Mutating a minibinder against a Rachicladosporium SnoaL-like protein

The target is a SnoaL-like domain-containing protein from Rachicladosporium.

Target sequence: MPSVLENQKSLVTTMLKHEETWDLEAIFALRSPDFTHNLLPSDIGGPSRNQDESRKLYETLKPHWKSYKVTKKSEIHDVDEHKAALHTFSSAETDVGHFEMETMWFLTFNEDGTKIQVLTELVDSRSVAELFEKIKAQGEQPKA

Starting binder sequence: MTIEELNKELGELADEVVDEFGAKAFRFMFDFFEAIGAIKEGDKEEAEKAIKNIKEKIEEERQ

In silico complex, binder last:
């Protein structure tokens, strides 16, 4: 039988694979019924989101993300606390061009490591500003 | 309005959103992508609709 640590590592691997494919049903199947989604810094991310609210974020973005890639830089587990921390770099081809984001993830799992209960992401606020600069630049004198 | 004029207006709205809401501008990213898509396809009616939605959301966030 897999250890709790083996379950947590497998769940992280599966989660990141589904994030790359944007397979929403597969993503949400990994989450517990009481799942919460948090985006940091908190004044960027707003209040904590439940599963339905988190789903809306993915649904809105999915048509505009042409491709997506996630590279895991590091991963640390604390089995006794049912937690993991991840450092990732992601890239996407979007409607405004190439977009990149560096993210720290903080996960809380259920007792046996088979479901994600809490997902917290610290996002690079500089990447948000860069995205809006690209949107602004599109509005200025477009040329062939 | 022409596609060029709509694109310029979208850029001005992006400035307005960042100036007024700062980092909370992230909350508008999804709406801006809808407008960008319509503009790139040259679909003036969809672009106008998407821009109207952004303006309505700005008013909602002000409350």

Every structure and binding effect described here is computed, and none has been measured.

1. The binder's F26 rests on target I44 and V128, while its R27 grazes target I44 and G46. Following F26Y/R27T, how does binding compare with that of the starting design? Prediction: It is comparable. Y26 additionally reaches target L39 and V123, T27 leans on target I44, and binder F28 meets target F132. The added contacts bring no clear benefit, so the starting design remains the best design so far.

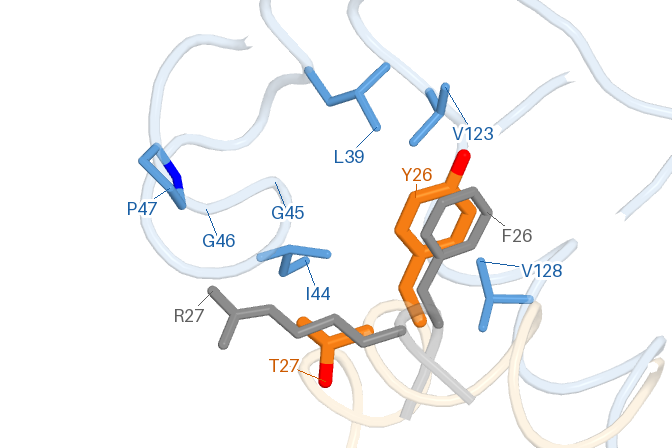
F26Y/R27T near target L39, I44, V123 and V128, with old side chains gray, new ones orange and target residues blue. In every panel, a dashed line is a polar contact in that particular model; the text follows the consensus of the predictions, so the two can differ.

2. Binder K24 lies against target D43, and binder I36 against target V96 and I135. With K24E/I36L, is binding tightened or loosened? Prediction: Loosened, by the look of it, and the pair is dropped. The variant cannot be placed reliably. Putting a negative charge beside target D43 may be unfavorable, though the two mutations cannot be judged separately here.

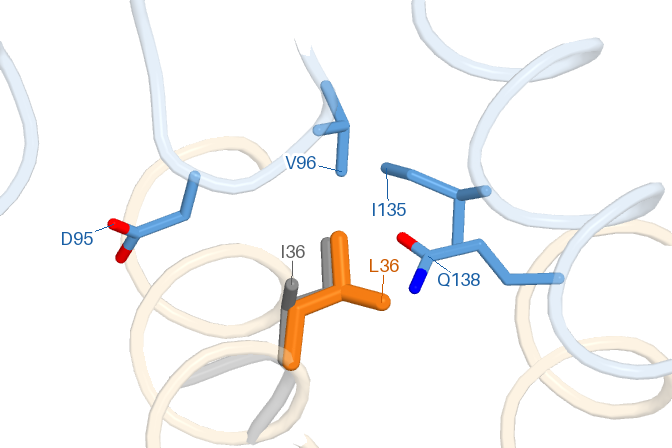
I36L laid onto the earlier design's pose, near target V96 and I135.

3. Binder K8 only brushes target G139, whereas binder F33 nestles among target L61, H64, W65, T94, V96 and L131, with a backbone hydrogen bond to H64. What verdict describes the binding consequence of K8I/F33K? Prediction: Decline. The pose is uncertain, and neither mutation is kept. Burying a charged lysine in a largely hydrophobic pocket is a plausible cause, although K8I may contribute.

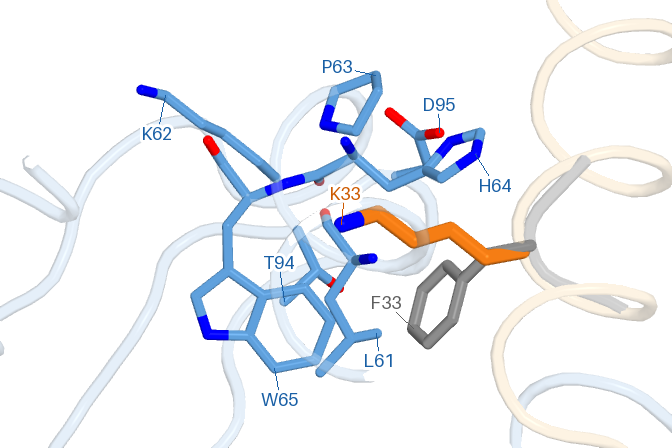
F33K laid onto the earlier design's pose, near target L61, H64 and W65.

4. Binder A25 touches target F132, and binder K40 rests on target D95, hydrogen bonding to its backbone. Is binding lost with A25L/K40L? Prediction: No, it is preserved. L25 touches target A129 as well as F132, while L40 stays against target D95 without the hydrogen bond. Extra packing may offset the lost bond, and the starting design stays.

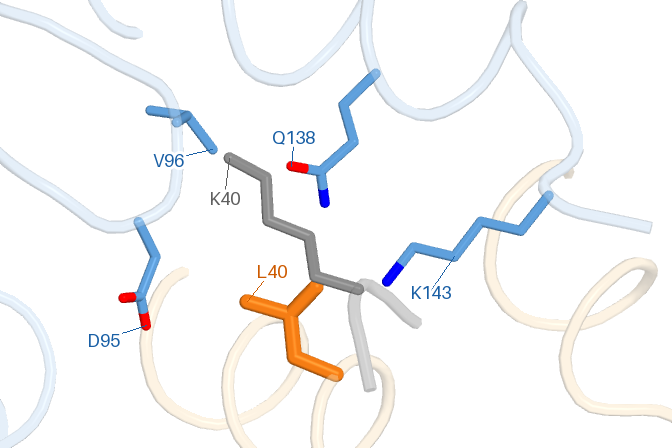
K40L near target D95, V96 and Q138.

5. Binder V17 has only glancing contact with target F132, and binder F26 sits on target I44 and V128. Is there any binding penalty from V17I/F26L? Prediction: None, and no bonus either, so the pair is set aside. No dependable pose emerges. Both mutations keep the side chain hydrophobic, which may be why they are tolerated.

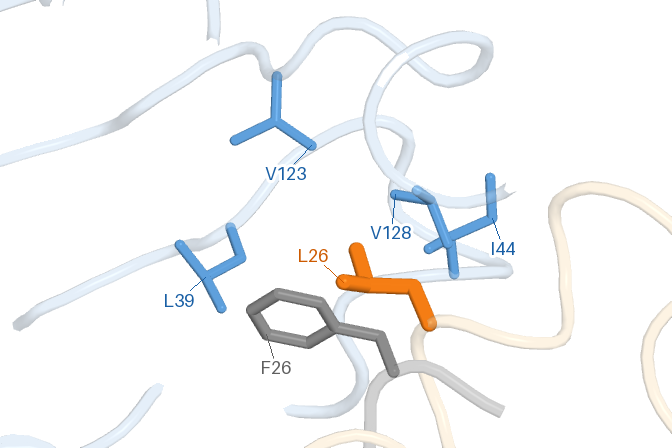
F26L near target L39, I44, V123 and V128.

6. Binder E4, in the first helix, makes no lasting contact with the target. Following E4K, how does the binder compare with the best design so far? Prediction: It binds comparably, and E4 stays. The variant's placement is uncertain, but a charge reversal outside the interface could reasonably go unnoticed.

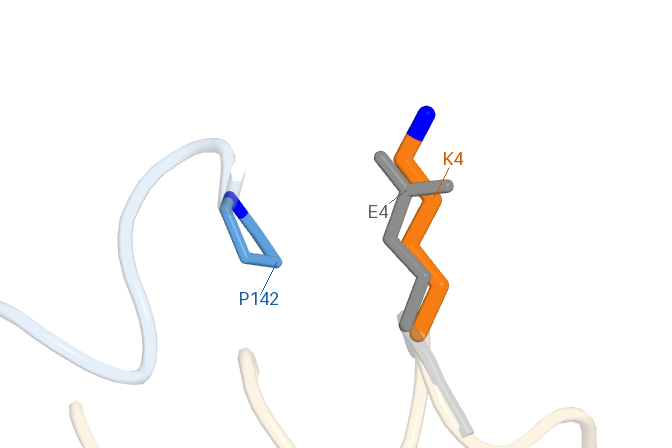
E4K laid onto the earlier design's pose, near target P142.

7. Binder K8 skims target G139, and binder R27 skims target I44 and G46. With K8N/R27T, is binding tightened or loosened? Prediction: Seemingly neither, and the pair is not adopted. There is no trustworthy pose to inspect. Both original side chains are peripheral in this design, so smaller polar replacements probably give up little.

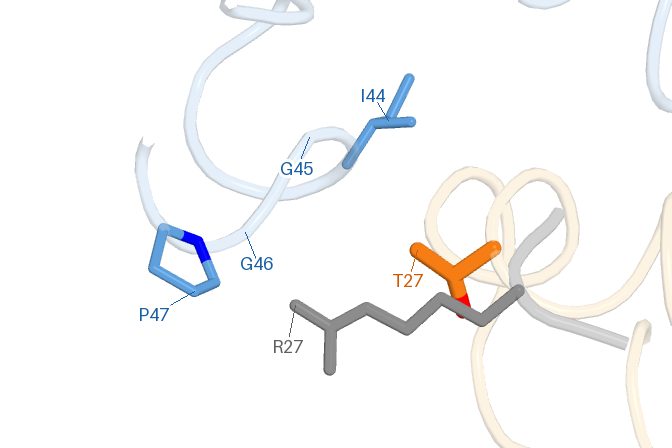
R27T near target I44, G45 and G46.

8. Binder F30 covers target L57, T60 and L61, and binder K40 hydrogen bonds to the backbone of target D95. What does F30H/K40R do to binding? Prediction: Decline. The variant has no well-defined pose and is discarded. Histidine may give up hydrophobic packing without gaining a useful polar partner, or arginine may fit poorly beside target D95.

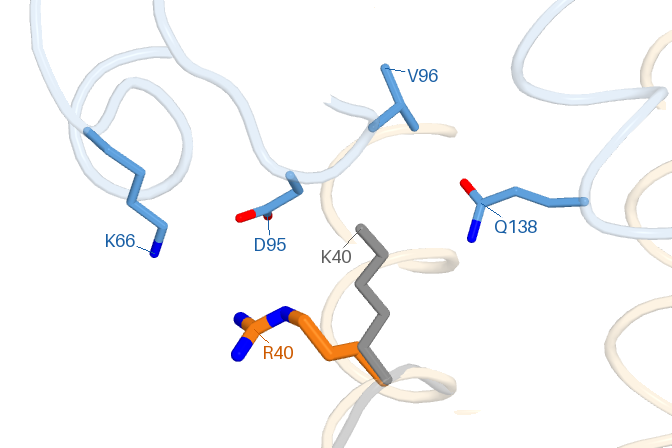
K40R laid onto the earlier design's pose, near target K66, D95 and Q138.

9. Binder A23 touches target I44, and binder I36 touches target V96 and I135. Is binding lost with A23F/I36V? Prediction: Yes, binding declines, so neither mutation is kept. With the pose in doubt, the cause is a guess: phenylalanine could crowd a spot that suits alanine, and valine could be too short to pack well.

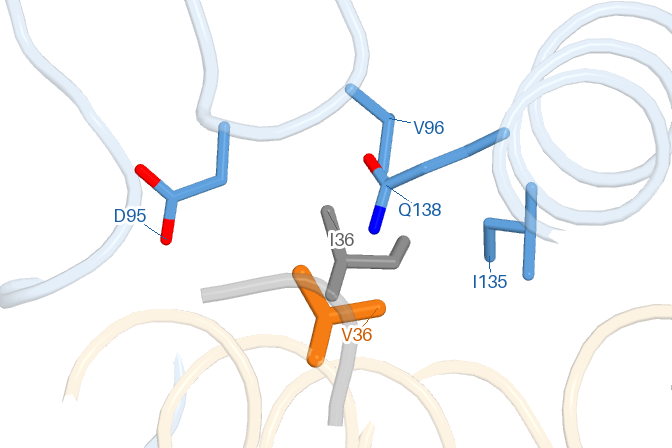
I36V near target V96, I135 and Q138.

10. Binder F26 contacts target I44 and V128, while binder F33 fills the pocket around target L61, H64 and W65. Does F26A/F33Y carry any binding penalty? Prediction: Yes, a penalty, and the starting design stays. The complex cannot be modelled with confidence. Alanine removes most of a hydrophobic side chain and tyrosine brings a hydroxyl into the pocket, so either could be costly.

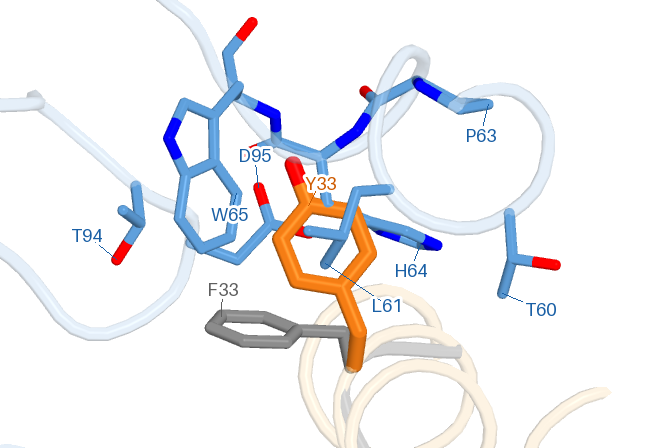
F33Y laid onto the earlier design's pose, near target L61, H64 and W65.

11. Binder N7 lies against target Q138 and hydrogen bonds to its backbone. Following N7M, how does the binder compare with the best design so far? Prediction: It binds better, and N7M is carried forward. M7 loses the hydrogen bond but still rests on target Q138, and binder F28 gains contact with target F132. Flexible, nonpolar packing may be worth more here than a hydrogen bond that competes with water.

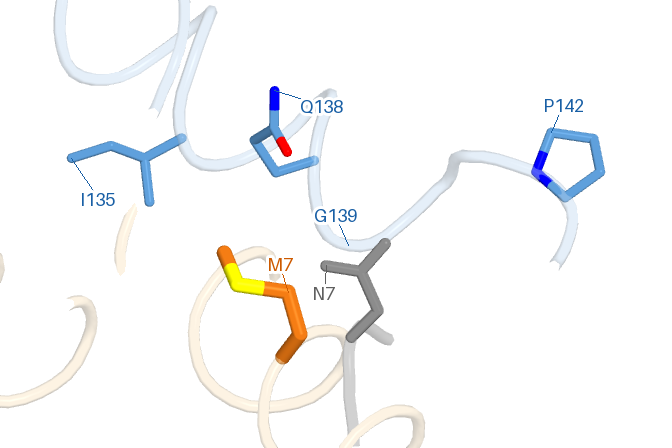
N7M near target I135, Q138 and G139.

12. Binder F26 now touches target L39, I44 and V128, and binder I36 touches target V96 and I135. With F26L/I36L, is binding tightened or loosened? Prediction: Tightened, by the look of it, and both mutations join N7M. L26 meets target I44, V123 and V128, while L36 switches to target H64. Neighbors adjust too: binder F30 reaches target L39, and binder M29 trades target L131 for V128. The leucines may let the second helix settle more snugly. Each appeared earlier with another partner and no predicted gain, so the benefit may depend on their combination or on M7.

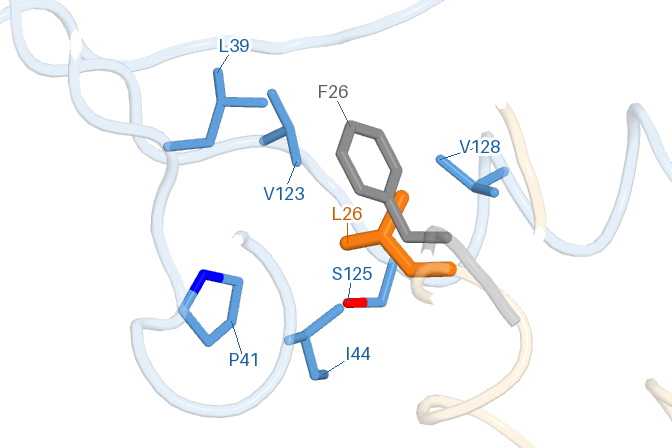
F26L near target L39, I44, V123 and V128.

13. Binder A23 now grazes target I44 and S125, while binder K40 rests on target D95 and hydrogen bonds to target Q138. Which verdict sums up the effect of A23M/K40F on binding? Prediction: Decline. M23 contacts target S125, and F40 touches target D95 and Q138 without a hydrogen bond. K40L lost a hydrogen bond with no net predicted cost, so excess bulk at either position may be the better explanation. The pair is dropped.

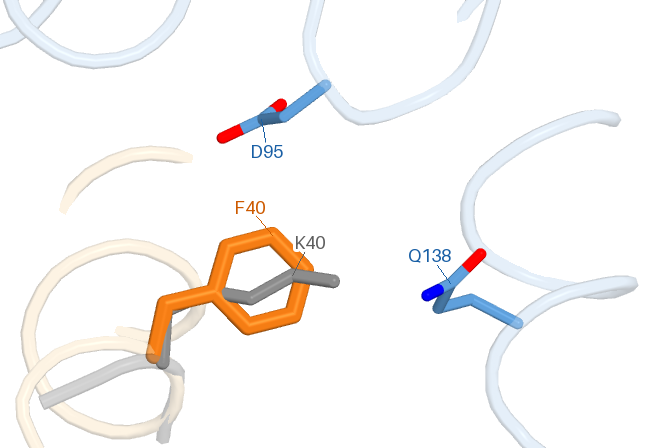
K40F near target D95 and Q138.

14. Binder R27 now leans on target I44 and hydrogen bonds to the backbone of target D43, while binder L36 rests on target H64. Is binding lost with R27K/L36S? Prediction: Yes, binding declines sharply, and both are rejected. No credible pose is found. Serine probably sacrifices hydrophobic packing and helix stability, and lysine may not reproduce arginine's hydrogen bond.

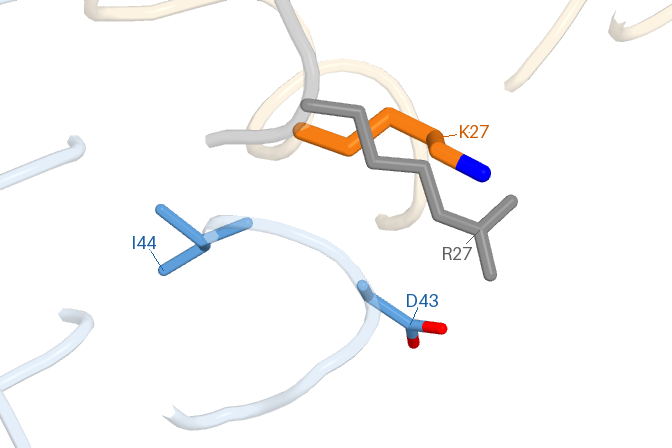
R27K near target D43 and I44.

15. Binder R27 contacts target I44 and the backbone of target D43, and binder F30 lies on target L39, L57 and L61. Is there any binding penalty from R27Q/F30E? Prediction: None; it is a bonus, and both mutations are carried forward. Q27 hydrogen bonds to the backbones of target D43 and I44 and touches target G46. E30 forms salt bridges with target R49 and K56 while resting on target L57 and T60. This edge of the site seems to reward well-matched polar groups, with glutamate supplying a negative charge that the earlier histidine lacked. The credit cannot be divided between the two mutations.

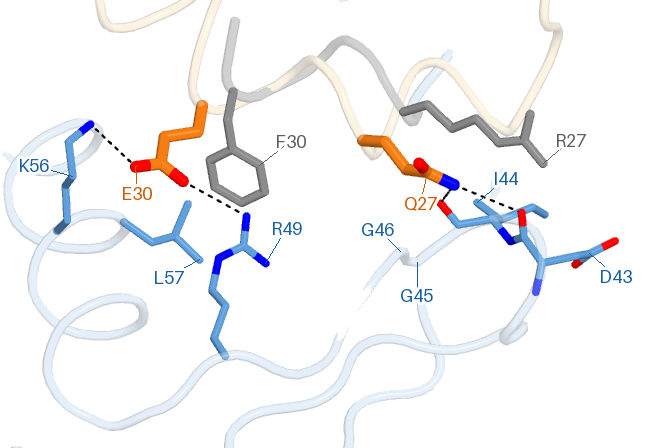
R27Q/F30E near target D43, I44, R49, K56 and L57.

16. Binder L10 touches target I135, and binder F33 is surrounded by target L61, H64, W65, L131 and I135. Following L10N/F33E, how does the binder compare with the best design so far? Prediction: It binds far worse, and the pair is discarded. Its placement is unresolved. Both mutations put polar groups against hydrophobic surface, and a glutamate at position 33 would probably be buried without a compensating charge.

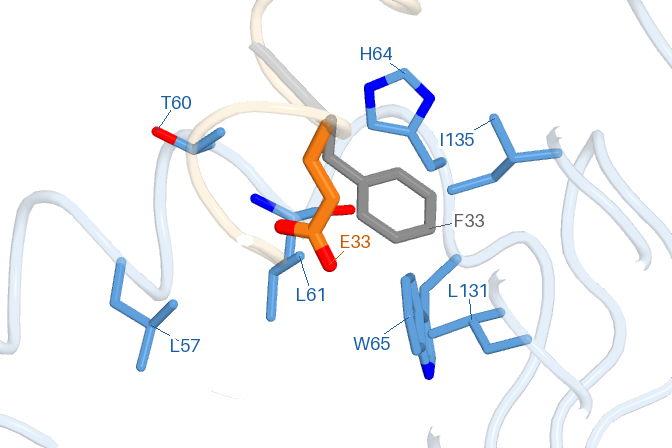
F33E laid onto the earlier design's pose, near target L61, W65, L131 and I135.

17. Binder K8 makes only faint contact with target G139. With K8F, is binding tightened or loosened? Prediction: Greatly loosened, by the look of it, so K8 stays. No convincing pose results, and lysine's slight contact does not explain so large an effect. Since asparagine was tolerated here alongside R27T, the trouble may be a bulky hydrophobic group at an exposed position.

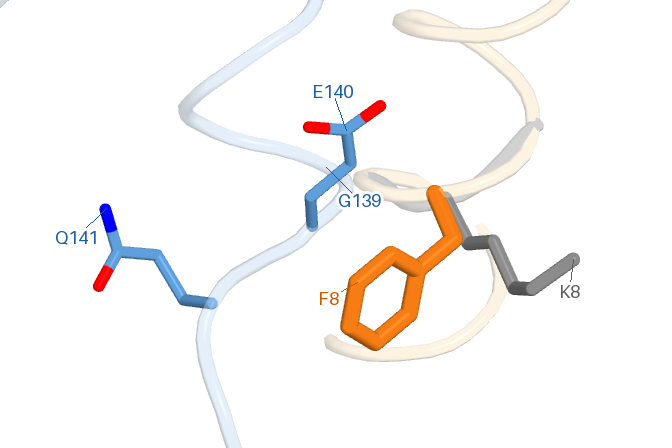
K8F laid onto the earlier design's pose, near target G139, E140 and Q141.

18. Binder M7 lies along target Q138 and G139, and binder M29 touches target L61 and L131. What verdict describes the binding consequence of M7F/M29L? Prediction: Decline. F7 retains only target Q138, and L29 exchanges target L61 for F132. Binder Q27 also loses its hydrogen bond to target D43, and binder F28 leaves target F132. The less flexible replacements may shift the binder's seating, and both methionines are kept.

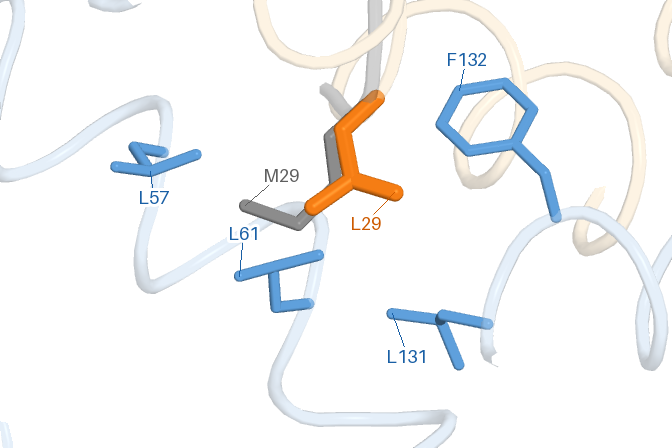
M29L near target L57, L61, L131 and F132.

The best design overall comes from trial 15 and carries N7M/F26L/R27Q/F30E/I36L. It is predicted to bind far better than the starting design, with a confidently modelled interface.

Final binder sequence: MTIEELMKELGELADEVVDEFGAKALQFMEDFFEALGAIKEGDKEEAEKAIKNIKEKIEEERQ

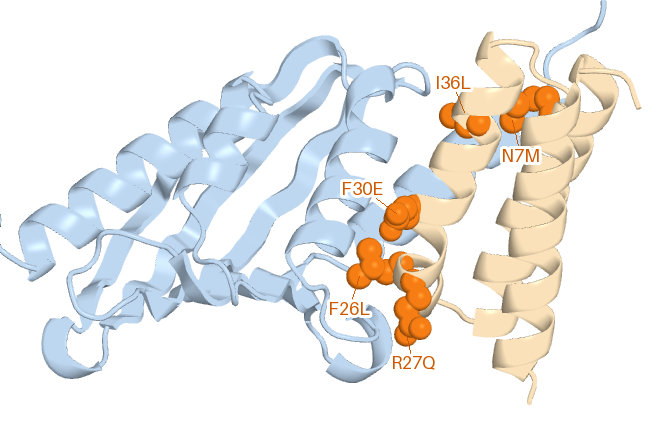
The final complex, with the target pale blue, the binder pale orange and side chains that differ from the start as orange spheres.

What does this target want from a binder? The predictions favor a hydrophobic center, carried mostly by the binder's second helix. Binder F33 fills the pocket of target L61, H64, W65, L131 and I135, flanked by binder M29 and L36, while binder L26 covers target L39, I44 and V128. Nonpolar binder residues L10, A14, V18, A25, F28 and F32 line the target helix bearing F132 and I135. Methionine at binder position 7, against target Q138 and G139, is the only mutation with a predicted gain on its own.

Around the rim, the predictions favor matched polar groups: binder Q27 for the backbone of target D43 and I44, binder E30 for target R49 and K56, binder E34 for target K56, and binder D15 for target K136.

They disfavor phenylalanine at binder position 8. Less certainly, because these mutations came in pairs, they also argue against replacing binder F33, enlarging A23, shrinking positions 26 or 36, making position 10 polar, or putting a negative charge at position 24.